Side-chain swaps in a minibinder against a LysR family substrate-binding protein

Target sequence: MLLADARGVVTAMDRLSHSASTQARRLSGRLVVGTVGAEAAMPYTRAVLSLLHTRHPQVQIDVRSLHFADHFDALFRHDVDVVFLRPPVPDGIEVQHLATEDRLACLPASDPLAERERITLAQLADRPVIDVPPQVPRVWWDFWAVDPRPGDTPVRHGPVASDVEGLLHLVARGEGMCFLPAAARDLFPRPGVSYVEVTDLPPSTAGLAWLRSNRTEPLIKAVVRSATRIRVTNLSASLDSASATRS

Starting binder sequence: DDDIVEFIVTITDEKGRTATAVLEVDLDDDDDDDDEITPDELEAIRREFVISALASLRKMLASDS

The target is a LysR family substrate-binding domain-containing protein from Actinomycetes, or possibly one domain of it. The 65-residue binder pairs its second strand with the target backbone from R229 to S238. An acidic binder loop faces target R55, R225 and R229, and the binder helix lies across target P43, R46, S50 and L51, reaching target D186 and L235.

All structures are predicted, and every effect on binding is a computed judgment of the modelled interface, not a measurement. Each step alters the incumbent, the best design so far. Residues belong to the binder unless marked as the target's.

Step 1 makes the swap L57S in the helix, where leucine only grazes target L235 and S236. Predicted affinity is about the same, and the incumbent stays. The variant cannot be placed reliably, but the result suggests this leucine contributes little.

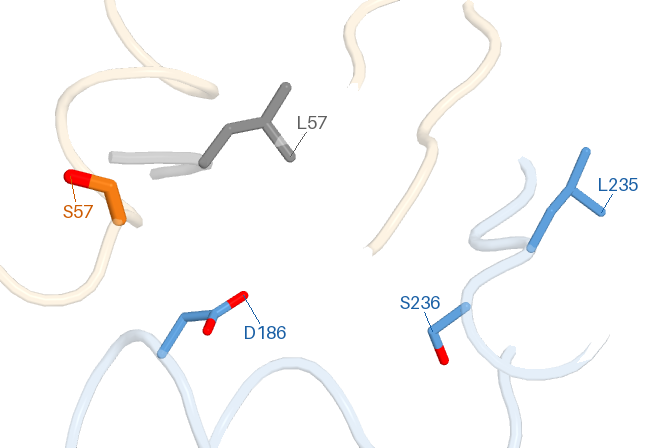
L57S is shown with the old side chain in gray, the new one in orange, and target D186, L235 and S236 in blue. Here and below, any dashes link polar atoms that lie close in one sampled model; the text goes by what most predictions agree on, which may be fewer bonds.

Step 2 tries E48L/F49R/K59F in the helix. E48 forms a salt bridge with target R46 and rests on target S50, F49 lies against target P43, and K59 brushes target D186 and L187. Computed binding goes down. No dependable pose emerges, although removing an acid and adding an arginine near target R46 is plausibly unfavorable.

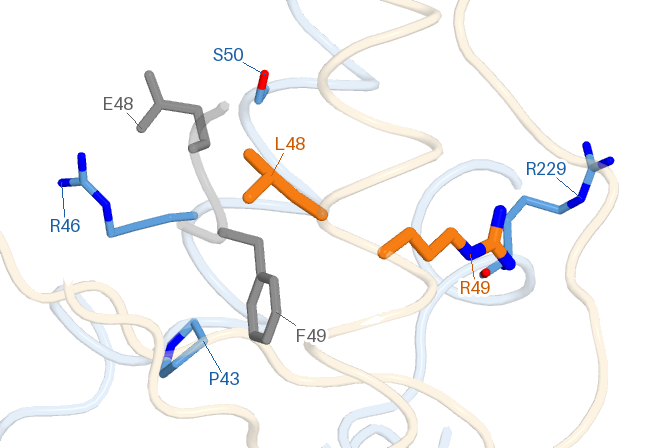
E48L/F49R is overlaid on the incumbent's pose beside target P43, R46, S50 and R229.

Step 3 is D30R/I45V. In the loop, D30 has no lasting target contact, while I45 in the helix sits against target L51 and I230. The variant ranks far better and becomes the incumbent. V45 keeps only target L51, R30 finds no steady partner, and E48 gains packing against target R46. A smaller side chain may let the helix settle differently, but neither swap can be credited alone.

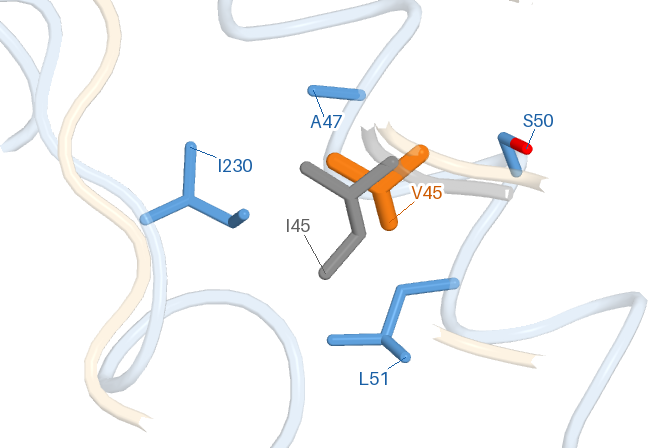
I45V is shown among target A47, S50, L51 and I230.

Step 4 introduces E36D/D40R. E36 makes a backbone hydrogen bond to target R55, and D40 skims target T54. Computed binding is essentially unchanged, so neither swap is kept. R40 now leans on target T54, D36 only grazes target R55 and R229, and the salt bridge to target R55 passes from D35 to D34. Gains and losses may cancel.

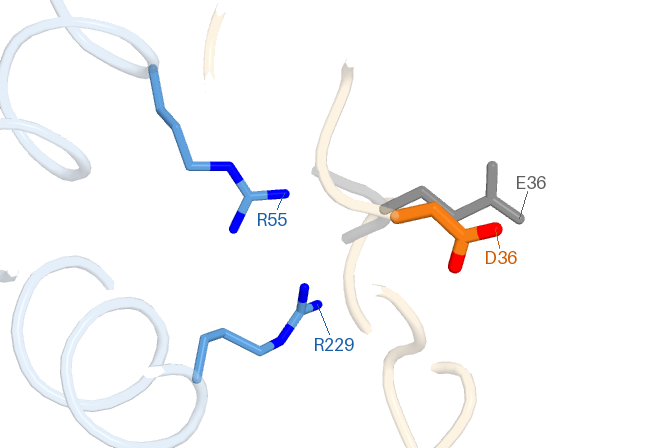
E36D appears beside target R55 and R229.

Step 5 combines A19L/E36L/M60I. A19 touches target A237, E36 bonds to target R55, and M60 spans target D186, L235, S236 and A237. Predicted affinity is far lower. The pose shifts, I60 retains only target D186, and backbone bonds to target N234, S236 and S238 disappear, though one forms to target L235. Added bulk at 19 or branching at 60 may disturb the strand pairing.

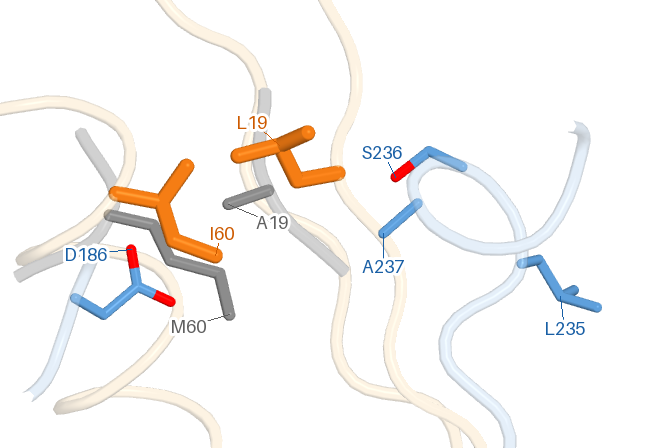
M60I and A19L are shown with target D186, L235, S236 and A237.

Step 6 makes L23I/A44V/E48L. L23 rests on target A47, A44 contacts target S50 and T54, and E48 engages target R46 and S50. The design ranks far worse. Its placement is uncertain, so contacts cannot show which swap is responsible.

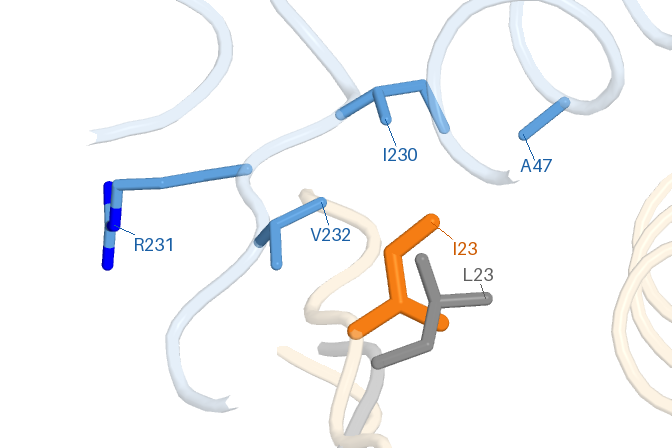
L23I is drawn with target A47, I230, R231 and V232.

Step 7 tests S56L, at a helix serine in slight contact with target P43 and L235. Computed binding goes up sharply, and the swap is carried forward. L56 nestles against target M42, P43, L187 and L235. Leucine probably fills a nonpolar patch that the small, polar serine leaves uncovered.

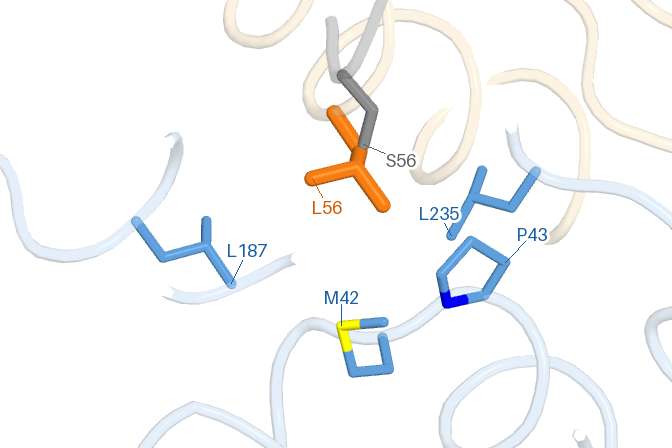
S56L is shown among target M42, P43, L187 and L235.

Step 8 is V22L in the second strand, where valine pairs with the backbone of target T233 and N234 and packs against the latter. Predicted affinity is much lower. Leucine keeps the backbone bonds but loses the packing. Valine branches close to the backbone, a shape that favors strands and may fit this spot better.

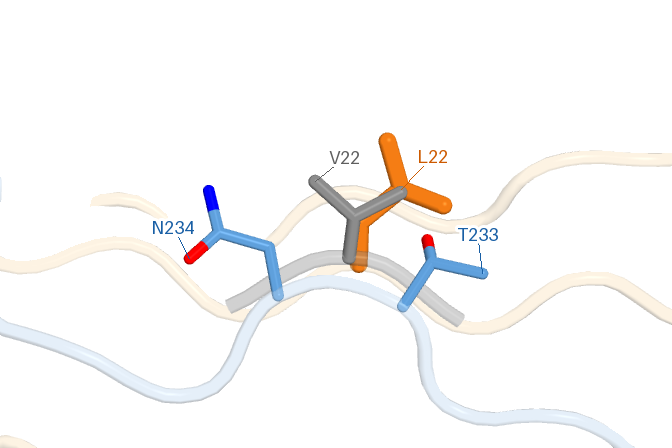
V22L appears opposite target T233 and N234.

Step 9 applies L23I alone, at the leucine touching target A47. The variant ranks far worse, with no trustworthy pose. This swap could therefore account for step 6 by itself. Since the two residues are equal in size, side-chain shape is the likely cause.

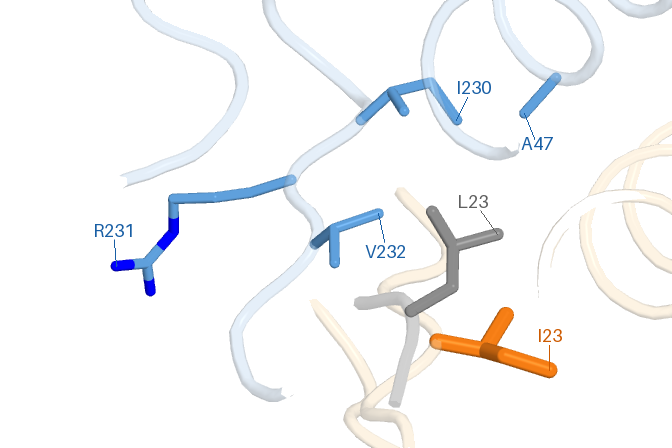
L23I is overlaid on the incumbent's pose near target A47, I230, R231 and V232.

Step 10 tries V22L/V50M. V22 lies against target N234, while V50 in the helix has no steady target partner. Computed binding goes down steeply. M50 makes no lasting contact either, and L22 again loses its packing, consistent with step 8.

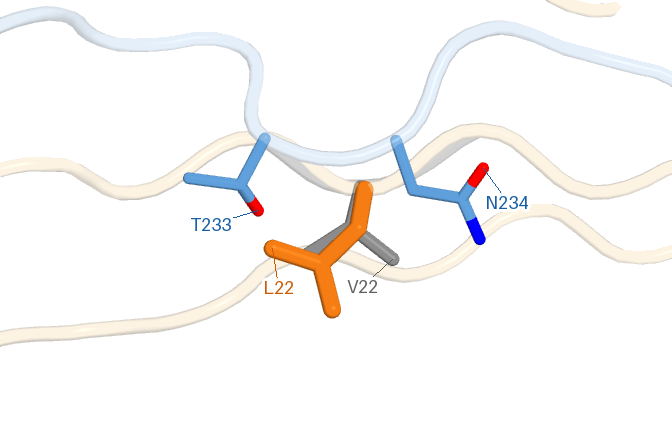
V22L is drawn beside target T233 and N234.

Step 11 makes T20S/V22L/V50M, adding to that pair a swap at T20, which bonds to the backbone of target S236. Predicted affinity is far lower. No reliable pose is available, but V22L remains the simplest explanation.

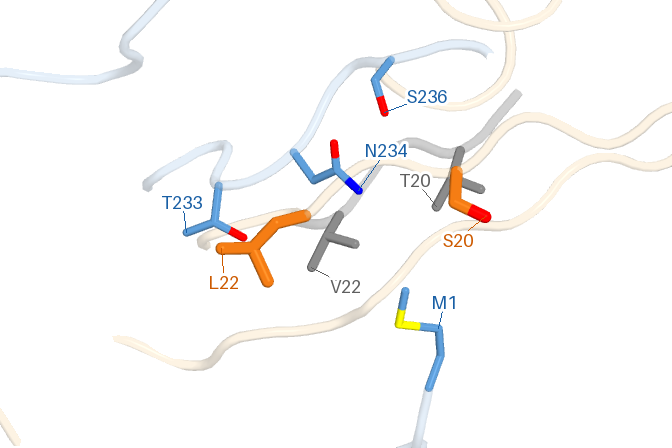
V22L and T20S are overlaid on the incumbent's pose with target M1, T233, N234 and S236.

Step 12 introduces V25S/D28Y, where V25 presses on target I230 and D28 brushes target R229. The design ranks much worse. S25 hydrogen-bonds to the backbone of target R229, Y28 stays peripheral, and L23 trades target A47 for target I230 and V232. Losing nonpolar packing at 25 is a likely cost, although the swaps are not separated.

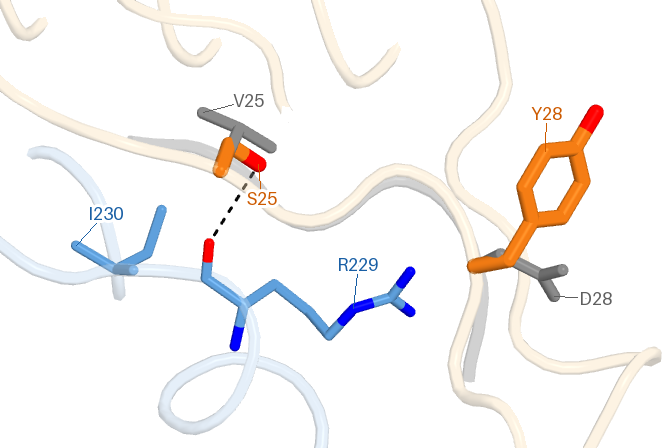
V25S/D28Y is shown with target R229 and I230.

Step 13 tests A21P/D26K. A21 lightly contacts target N234 and L235, and D26 holds target R229 through backbone bonds and packing. Computed binding goes down. K26 preserves those contacts, but the pose moves and backbone bonds to target N234 and S236 are lost. Proline, which lacks an amide hydrogen, may distort the strand, and lysine may be repelled by target R229.

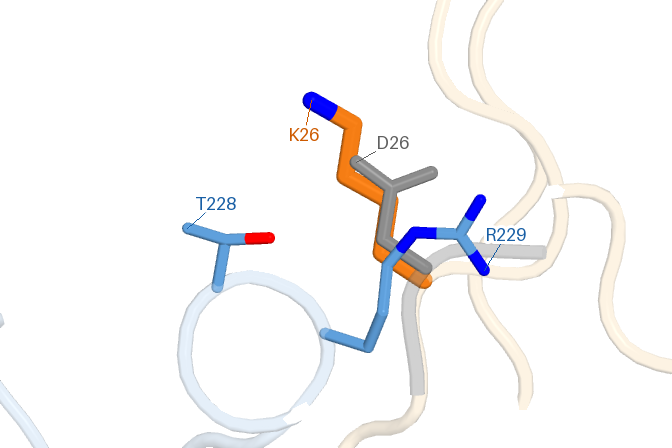
D26K appears beside target T228 and R229.

Step 14 combines T20S/D35P/I37V. T20 pairs with target S236, D35 makes salt bridges and backbone hydrogen bonds to target R55 and R229, and I37 rests on target R229. Predicted affinity is higher, making this the incumbent. S20 adds a hydrogen bond to target N234, P35 keeps the backbone bonds and packs against target R55, and V37 still meets target R229. R30 now reaches target T228 and R229, while E24 loses a salt bridge to target R231. Proline may steady the loop, but its share of the gain is unknown.

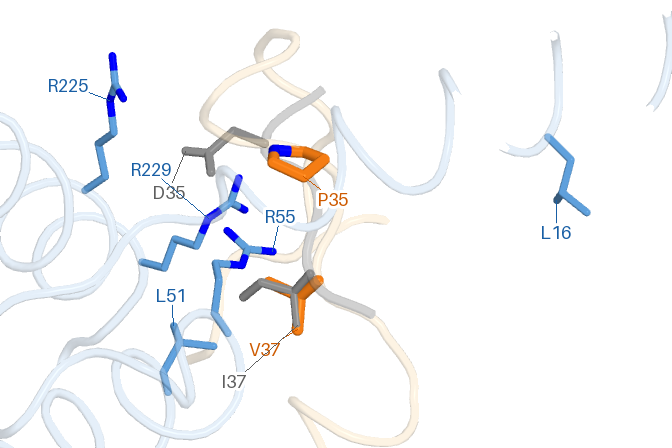
D35P/I37V is shown with target L16, L51, R55, R225 and R229.

Step 15 is R30K. The arginine hydrogen-bonds to target T228 and lies against target R229 despite their like charges. The variant ranks worse. K30 has no lasting contact, D34 loses its backbone bond to target R229, and V45 leaves target A47. With charge conserved, arginine's reach and flat, hydrogen-bonding tip probably make the difference.

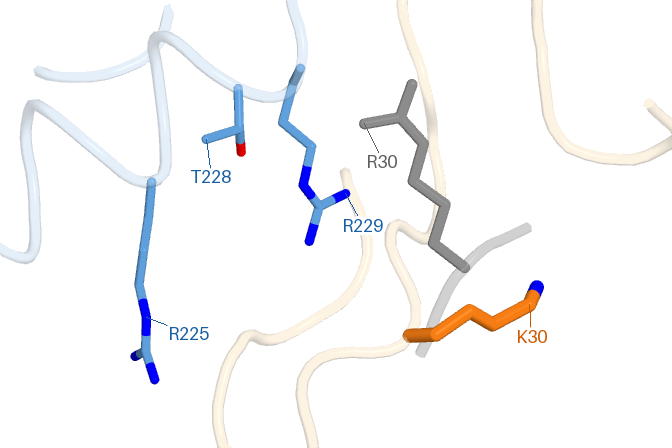
R30K is drawn near target R225, T228 and R229.

Step 16 tries I11V/V22L. I11 in the first strand has no steady target contact, and V22 pairs with target T233 and N234. Computed binding goes far down. L22 bonds only to target T233, S20 loses its bond to target N234, and L23 leaves target A47. The result matches every other variant carrying V22L.

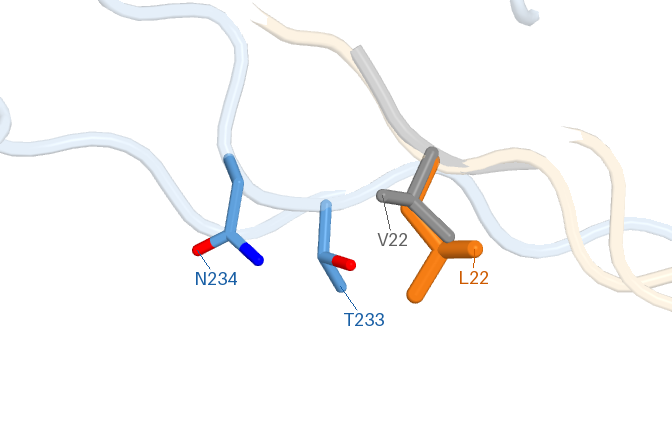
V22L is shown next to target T233 and N234.

The best design is that of step 14, which carries T20S/D30R/D35P/I37V/I45V/S56L. It ranks far better than the start, and its interface is predicted with confidence.

Final binder sequence: DDDIVEFIVTITDEKGRTASAVLEVDLDDRDDDDPEVTPDELEAVRREFVISALALLRKMLASDS

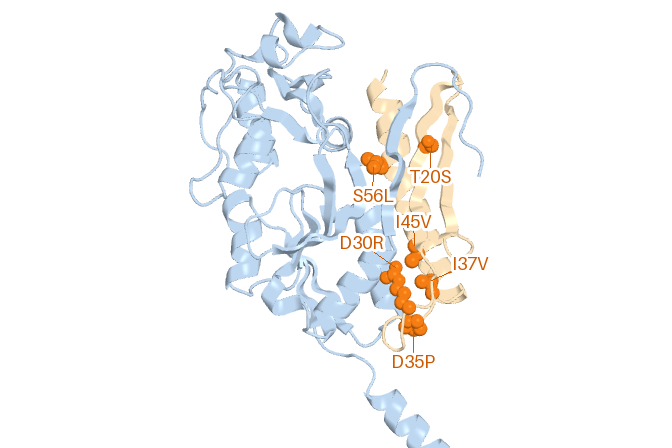
The whole final complex shows the target in pale blue and the binder in pale orange, with side chains that differ from the start as orange spheres.

The predictions favor a binder whose strand, from position 18 to 26, pairs with the target backbone from S238 to R229. Side-chain shape matters here, with valine preferred at 22 against target N234 and leucine at 23 against target A47. A nonpolar residue at 25 probably suits target I230. On the helix, the clearest preference is leucine at 56, covering target M42, P43, L187 and L235. Grouped swaps give weaker support to valine at 45, glutamate at 48 facing target R46, phenylalanine at 49 and methionine at 60.

In the loop, the predictions prefer arginine to lysine at 30, and the best design meets target R55 and R229 with D34 and backbone hydrogen bonds. P35 and V37, together with S20 in the strand, are favored as a set. The swaps most clearly to avoid are V22L and L23I, conservative as they look. Proline within the paired strand, serine at 25, and extra bulk at 19 combined with branching at 60 also appear in designs with lower predicted affinity.